Designing a minibinder for a nucleoside 2-deoxyribosyltransferase-like protein

How can a small protein cover greasy aromatic side chains while accommodating the acidic and basic groups among them? That is the problem at this site on a nucleoside 2-deoxyribosyltransferase-like protein from unclassified Dolichocephalovirinae. All structures and outcomes here are computed, with effects judged by comparing predicted interfaces, and nothing is measured.

Target, possibly one domain of the protein: MRRKTLHVTPPKRVERPEDDRRPSIFLAGTIDMGLSQDWQAIARRSLEGAASVIYNPRRPDWDSSWEQRLDNMEFREQVNWEMDMIQASDLVFIHFEGDSKSPITLGELYWMLATRPEQVVVSCAPQFWRRGNVEVMCDRIGVPLHTDLYDALDHLHSRL

Starting binder, with 64 residues and two helices facing the site: MSSETEEEQKRKKRLLQLGFFFLQQLMKEFQEENDNDDNPEYYKILIKLFEAFAEVMQETLENM

Structure prediction before any mutation:
């Protein structure tokens, strides 16, 4: 009988339960203030039952009102949460949507390539504005780069 | 728990520093292009997120 996957969003900080051997997975990538395709929801449904915890930085309450309410401390808290949960996760899945700039996601990619290249799966749409940079960095480090979200999720599943 | 050598730590730090410098240059280009965009509030949020990210990364690198 499959155990349910814990879904964790900011500001919650949950570690993988000690008695759950399935890996925890961080979904890094394009959020685009909720305007982009909710690829995190696709990944979450794909990984249900296979992961112990899914850390998802895409908050359900993201909308345009955040543009005017947030101060620098709240942005730092979001970044600290992301860095802390990346550190806590067993694997990091990184996805770039084609219509996004995703500077934070690029930073998270470089972090993972420098520190934990064996624990990252990378997906990047062909239209991403800096796809060439992603390709070169992944190739230089020896990390496979996927073009299609579903192919990348298949590869992630092979790592579970 | 594995212990990294001093050389491995320095190499990781150098790679992160170079990646961070590259991201800062991209953000300057991004901000210049987006000064002509019709949706400036969207880019203001992205810049604030990146500024927070830069501050956190700078602190992390200083402690390595």
């Amino acid at each position: 009988m499959r155990r349910k996957t814990l879904h964790v969003t900011p500001p919650k900080r949950v570690e993988r339960p000690e008695d759950d051997r399935r890996p925890s997975i961080f979904l890094a990538g394009t959020i685009d203030m909720g305007l982009s395709q909710d690829w995190q929801a696709i990944a979450r449904r794909s990984l249900e039952g296979a992961a112990s915890v899914i850390y998802n930085p895409r908050r359900p309450d993201w909308d345009s009102s955040w543009e005017q309410r947030l101060d620098n401390m709240e942005f730092r808290e979001q970044v600290n949460w992301e860095m802390d949960m990346i550190q806590a996760s067993d694997l990091v899945f990184i996805h770039f949507e084609g219509d996004s700039k995703s500077p934070i996601t690029l930073g998270e990619l470089y972090w993972m390539l420098a520190t934990r290249p064996e624990q990252v799966v990378v997906s990047c749409a062909p239209q991403f504005w800096r796809r060439g940079n992603v390709e070169v960095m992944c190739d230089r480090i020896g990390v496979p780069l996927h073009t299609d979200l579903y192919d990348a999720l298949d590869h992630l599943h092979s790592r579970l | 728990m594995s212990s990294e050598t001093e050389e491995e730590q320095k190499r990781k730090k150098r790679l992160l520093q170079l990646g961070f410098f590259f991201l800062q240059q991209l953000m300057k280009e991004f901000q210049e292009e987006n000064d002509n965009d019709d949706n400036p509030e969207y880019y203001k949020i992205l810049i604030k997120l990146f500024e927070a990210f830069a501050e956190v990364m700078q602190e992390t690198l200083e402690n390595m």

Every replacement is in the binder. Each variant is made from and compared with the reference, the best design so far.

1. Q: What happens on changing methionine 57 to phenylalanine, in the second helix? A: The ranking is about the same, and the starting design remains the reference. Both side chains rest against the target's Trp111, so the ring seems to offer little that the flexible chain does not.

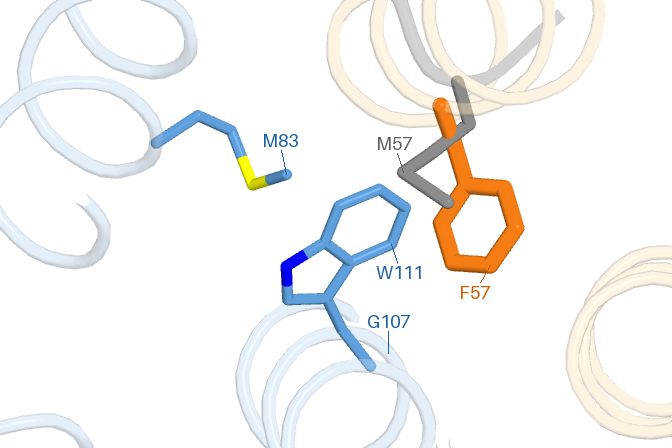
Methionine 57 to phenylalanine near the target's Met83, Gly107 and Trp111, with the old side chain gray, the new one orange and target residues blue. In every panel, a dashed line is a polar contact in that particular model; a bond that most other predictions lack is treated as absent in the text.

2. Q: How does isoleucine 45 to aspartate fare, in the same helix? A: It ranks far worse and is dropped. Isoleucine lies against the target's Met33, Glu67 and Phe75, whereas the variant cannot be placed reliably. A carboxylate probably suits neither the greasy neighbours nor the acidic one.

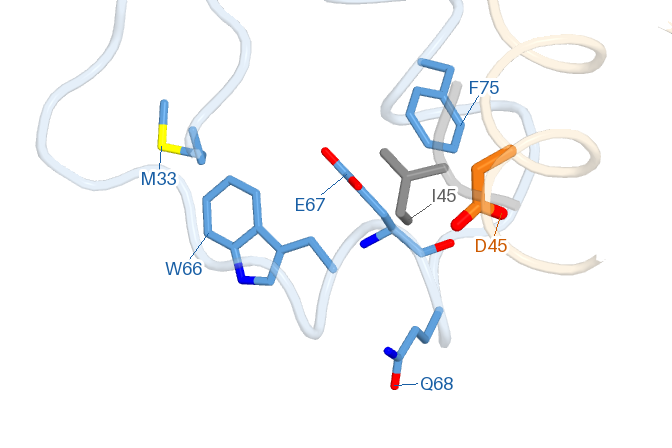
Isoleucine 45 to aspartate beside the target's Met33, Glu67 and Phe75.

3. Q: What about lysine 48 to glutamate, one turn along? A: This variant ranks lower, with an uncertain position on the target, so lysine stays. Its long hydrocarbon stem can lie across the target's Phe75, which a shorter, acidic chain may do less well.

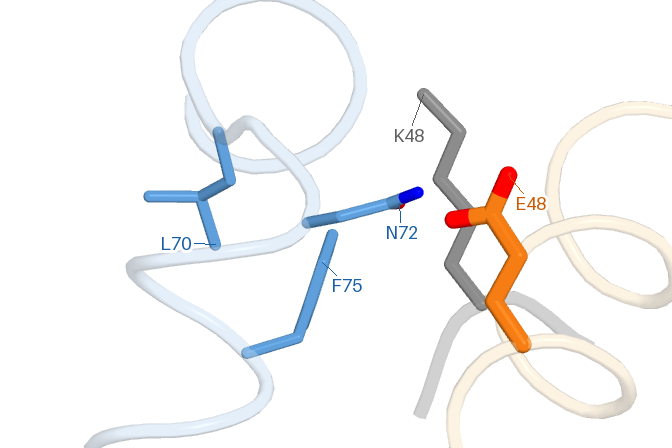
Lysine 48 to glutamate, overlaid on the reference pose near the target's Leu70, Asn72 and Phe75.

4. Q: What follows from combining phenylalanine 22 to leucine, isoleucine 45 to methionine and leucine 49 to glutamine? A: The modelled interface improves, making this the reference. In the first helix, position 22 loses its contacts with the target's Tyr110 and Asn133. In the second, Met45 keeps isoleucine's partners and also reaches the target's Gln68, while Gln49 stays on Phe75 and trades packing on Ile104 for a hydrogen bond to Glu67. Longer reach and polar pairing may both help, but their effects cannot be separated.

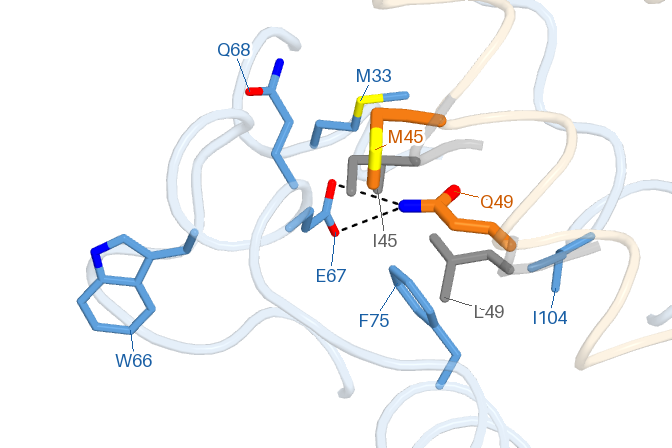
Isoleucine 45 to methionine and leucine 49 to glutamine among the target's Met33, Glu67, Gln68, Phe75 and Ile104.

5. Q: Does leucine 15 to isoleucine, in the first helix, make a difference? A: The ranking hardly moves, and leucine is kept. Isoleucine loses steady contact with the target's Ala114, while gains and losses elsewhere appear to cancel.

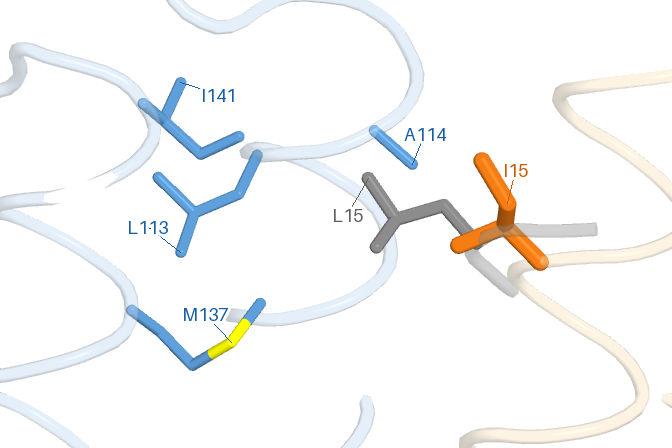
Leucine 15 to isoleucine near the target's Ala114, Met137 and Ile141.

6. Q: And next door, leucine 16 to phenylalanine? A: Predicted binding is stronger, and the variant becomes the reference. Leucine touches the target's Trp111 and Ala114, whereas phenylalanine meets Trp111 and Tyr110. A broad ring plausibly fits these aromatic neighbours better, outweighing contacts lost elsewhere.

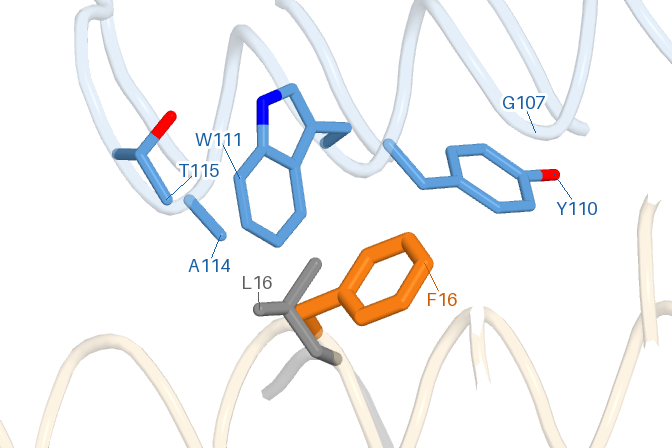
Leucine 16 to phenylalanine beside the target's Tyr110, Trp111 and Ala114.

7. Q: Where does lysine 12 to threonine, a turn earlier, leave the design? A: It comes out behind in the prediction and is set aside. Both residues touch the target's Ala114 and Thr115, but the hydrogen bond moves from the backbone of Thr115 to that of Ala114. Such similar contacts do not clearly explain the decline.

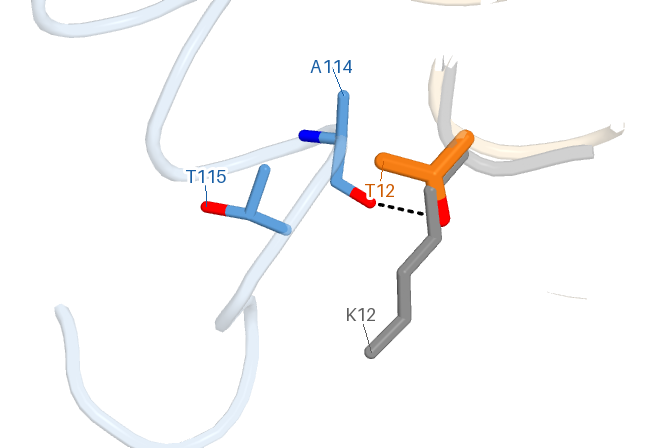
Lysine 12 to threonine next to the target's Ala114 and Thr115.

8. Q: How do leucine 15 to isoleucine, alanine 52 to serine and glutamate 55 to tyrosine work together? A: They rank far lower, with no dependable placement, and are discarded. In the reference's second helix, Ala52 sits against the target's Phe75 and Arg76, while Glu55 pairs with Arg76 and hydrogen-bonds to Asn72. Position 15 tolerated isoleucine earlier, so suspicion falls on the added hydroxyl at 52 or the lost charge at 55.

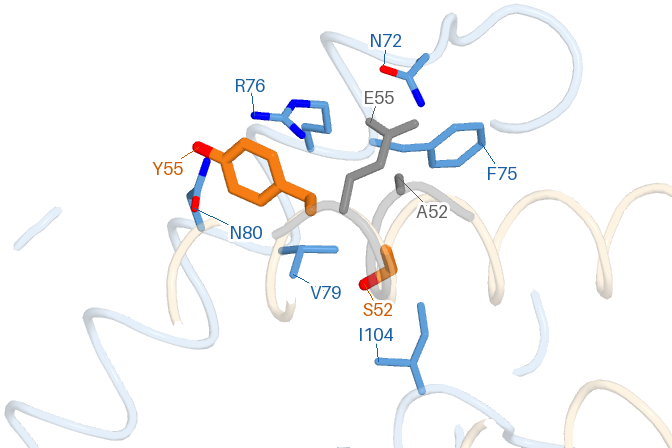
Alanine 52 to serine and glutamate 55 to tyrosine, overlaid on the reference pose near the target's Asn72, Phe75 and Arg76.

9. Q: What comes of lysine 48 to histidine, alanine 52 to threonine and methionine 64 to glutamate? A: The modelled interface deteriorates sharply, leaving the reference unchanged. No convincing complex emerges. The original residues 48 and 52 both touch the target's Phe75, and the terminal Met64 touches Trp111, so altered shape or polarity at either ring could be responsible.

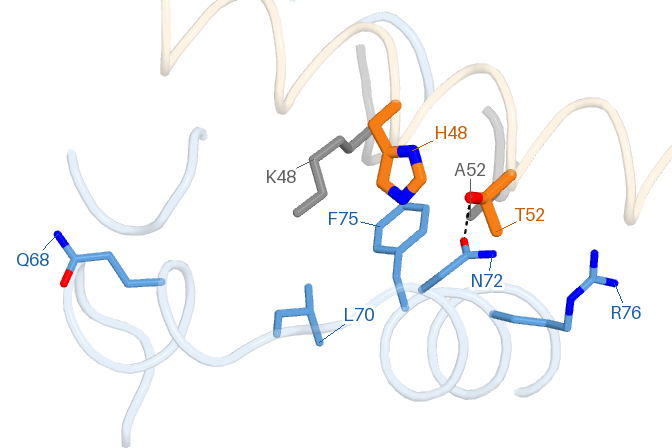
Lysine 48 to histidine and alanine 52 to threonine around the target's Asn72, Phe75 and Arg76.

10. Q: What is the effect of phenylalanine 16 to valine, glycine 19 to leucine and alanine 52 to asparagine? A: This set ranks much worse and is not kept. Leu19 adds packing against the target's Tyr110 and Met137, but Val16 loses Tyr110 and Asn52 loses Arg76. The binder's Glu55 also gives up its hydrogen bond to the target's Asn72. The losses may outweigh the new packing, though no single cause is isolated.

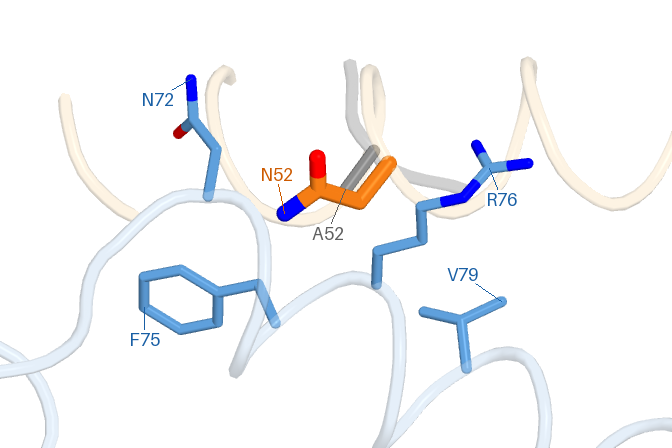
Alanine 52 to asparagine near the target's Asn72, Phe75, Arg76 and Val79.

11. Q: What does glutamate 55 to methionine do alone? A: Predicted binding is much weaker, so glutamate stays. Methionine still touches the target's Arg76 but makes neither the salt bridge to it nor the hydrogen bond to Asn72. Packing alone apparently cannot replace those polar interactions.

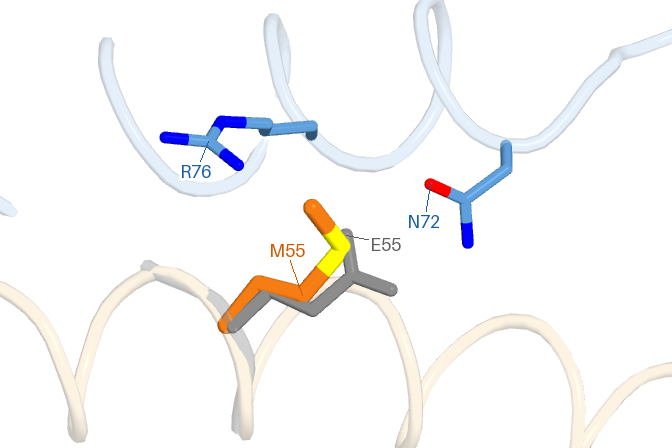
Glutamate 55 to methionine beside the target's Asn72 and Arg76.

12. Q: How about phenylalanine 20 to tyrosine, glutamate 59 to lysine and methionine 64 to leucine? A: The variant falls far behind in the prediction, its placement is doubtful, and it is dropped. The reference's Phe20 only grazes the target's Tyr110, Met64 rests on Trp111, and Glu59 forms a salt bridge with Arg76. Repulsion between lysine and that arginine is a plausible cause, though untested alone.

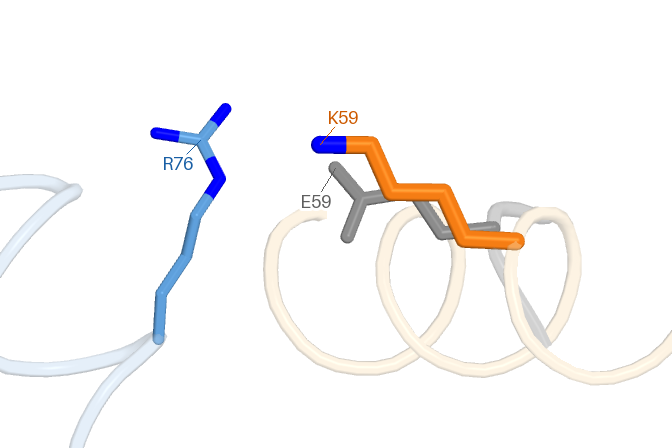
Glutamate 59 to lysine near the target's Arg76.

13. Q: What results from leucine 15 to isoleucine, phenylalanine 53 to methionine and threonine 60 to glutamate? A: The combination ranks higher and becomes the reference. Ile15 now reaches the target's Ile141 as well as Ala114. In the second helix, Met53 keeps the target's Ile104 and Gly107 but leaves Val79, and Glu60 touches Trp111 as threonine did. The binder's Leu18 and Leu22 gain packing on the target's Met137 and Tyr110, respectively. The first helix may sit better, but the credit belongs to the whole set.

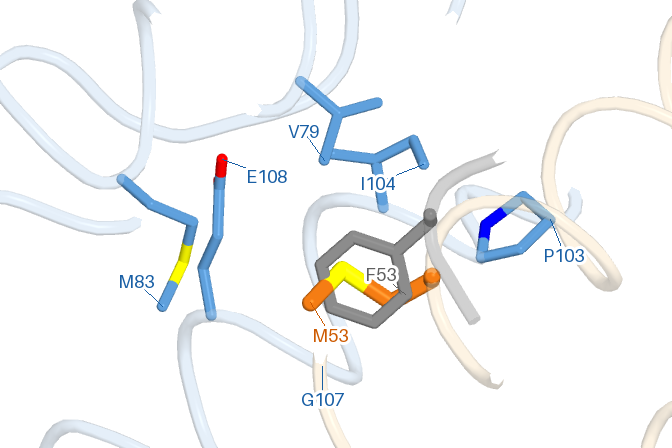
Phenylalanine 53 to methionine among the target's Val79, Ile104 and Gly107.

14. Q: What happens with phenylalanine 30 to tryptophan, phenylalanine 50 to methionine and alanine 52 to proline? A: The ranking drops steeply, and none is carried forward. The binder has no well-defined position. Both original phenylalanines lie against the target's Trp129, with Phe30 also on Lys101 and Phe50 on Pro103. Reshaping that cluster could hurt, as could a helix-breaking proline facing the target's Phe75.

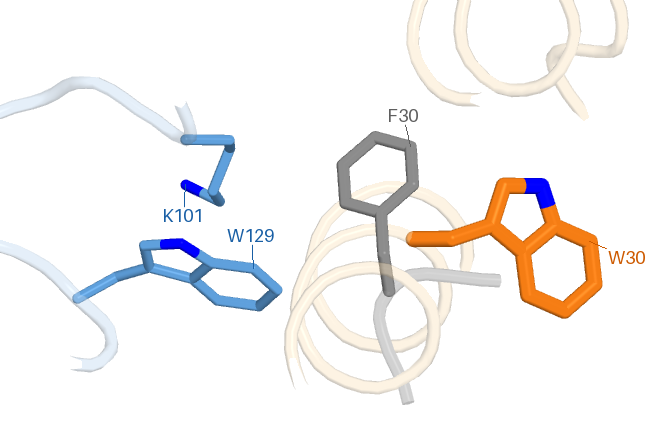
Phenylalanine 30 to tryptophan, overlaid on the reference pose beside the target's Lys101 and Trp129.

15. Q: How does the design respond to arginine 11 to methionine, tyrosine 42 to phenylalanine and methionine 53 to tyrosine? A: It ranks far worse, without a trustworthy pose, and the reference stands. Arg11 has no lasting target contact to lose, but Phe42 lacks the hydroxyl that can hydrogen-bond to the target's Asp32. Tyr53 might also fit poorly against the target's Ile104 and Gly107, perhaps through its hydroxyl, since phenylalanine fitted there before.

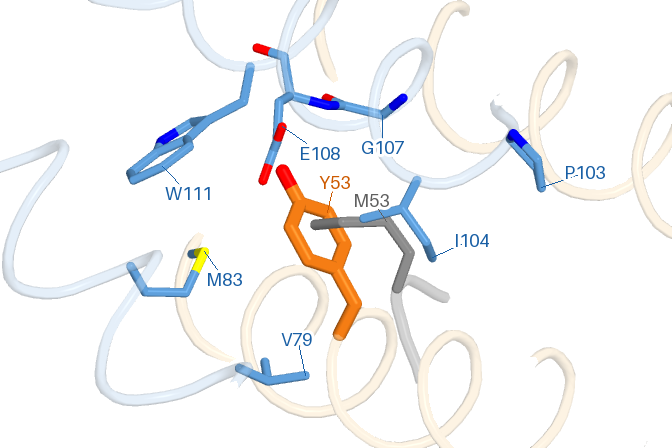
Methionine 53 to tyrosine near the target's Val79, Ile104, Gly107 and Glu108.

16. Q: What of lysine 12 to methionine, lysine 48 to phenylalanine and glutamate 55 to aspartate? A: Predicted binding weakens greatly, and the set is rejected. The binder shifts. Phe48 spreads over the target's Leu70, Phe75, Arg76 and Val79 but lacks lysine's hydrogen bond to the Leu70 backbone. Met12 leaves the target's Ala114 and Thr115, and Asp55 loses the salt bridge to Arg76. Extra packing in one place seems unable to offset disruption in others.

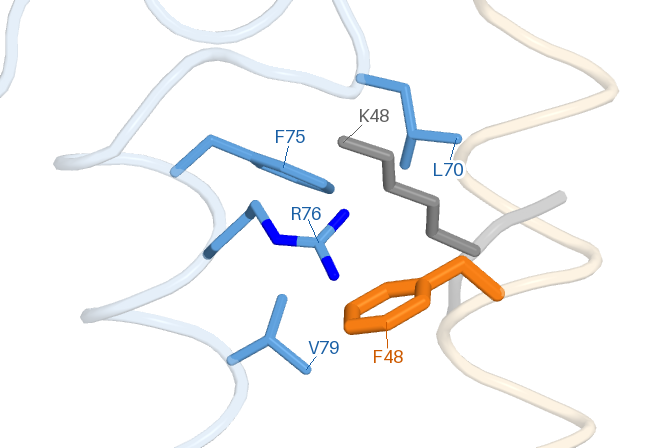
Lysine 48 to phenylalanine near the target's Leu70, Phe75, Arg76 and Val79, with the old binder overlaid on the variant's pose.

17. Q: Where do leucine 22 to histidine, leucine 23 to arginine and methionine 45 to phenylalanine lead? A: The variant ranks much lower, cannot be positioned with confidence, and is dropped. In the reference, Leu22 covers the target's Tyr110 and Met137, Leu23 touches Pro103, and Met45 meets Met33 and Gln68. Polar groups on the first helix's greasy face, or a rigid ring at 45, could each spoil the fit.

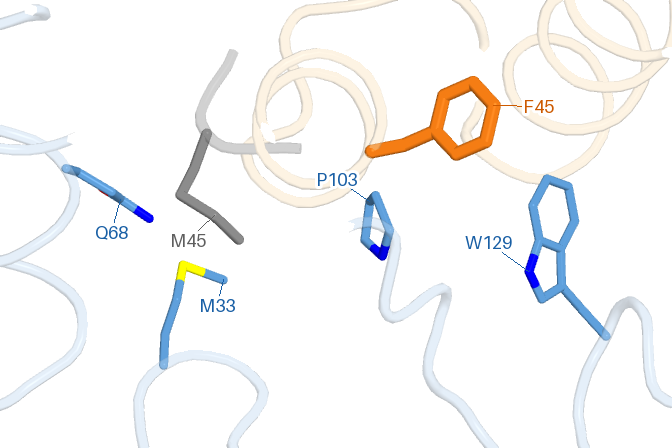
Methionine 45 to phenylalanine, overlaid on the reference pose near the target's Met33 and Gln68.

18. Q: What does glutamate 41 to arginine do, early in the second helix? A: The modelled interface improves, and the replacement is kept. Glutamate touches the target's Gln68, whereas arginine lies against Trp66 and forms a salt bridge with Glu67. In the starting design, Glu41 sat close to that same acid, so complementary charge is a likely explanation.

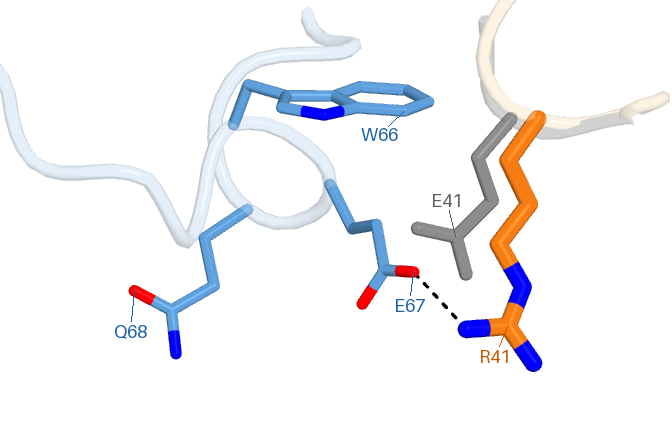
Glutamate 41 to arginine beside the target's Trp66, Glu67 and Gln68.

The best design overall is variant 18, which ranks far better than the start and has a confidently predicted interface. It carries Ile15, Phe16, Leu22, Arg41, Met45, Gln49, Met53 and Glu60.

Final binder: MSSETEEEQKRKKRIFQLGFFLLQQLMKEFQEENDNDDNPRYYKMLIKQFEAMAEVMQEELENM

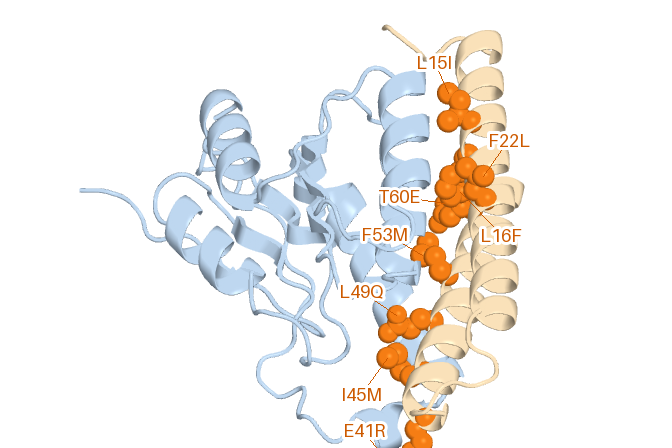
The whole final complex, with the target pale blue, the binder pale orange and side chains that differ from the start shown as orange spheres.

What does this target want? The predictions favor a greasy binder face bordered by matched charges. Single replacements support an aromatic ring at binder position 16 for the target's Tyr110 and Trp111, arginine at 41 for Trp66 and Glu67, and glutamate at 55 for Arg76. They also favor keeping lysine at 12, by the target's Thr115, and at 48, over Phe75.

Evidence from combined replacements is less direct. It favors methionines at binder positions 45 and 53, glutamine at 49, leucines at 22 and 23, phenylalanines at 30 and 50 by the target's Trp129, Tyr42 for the target's Asp32, and Glu59 for its Arg76. Small Ala52 also looks worth keeping, since every variant replacing it ranks far lower, though always alongside other changes. The predictions argue most clearly against acidic side chains at binder positions 45 and 48, and against trading the charge at 55 for packing alone.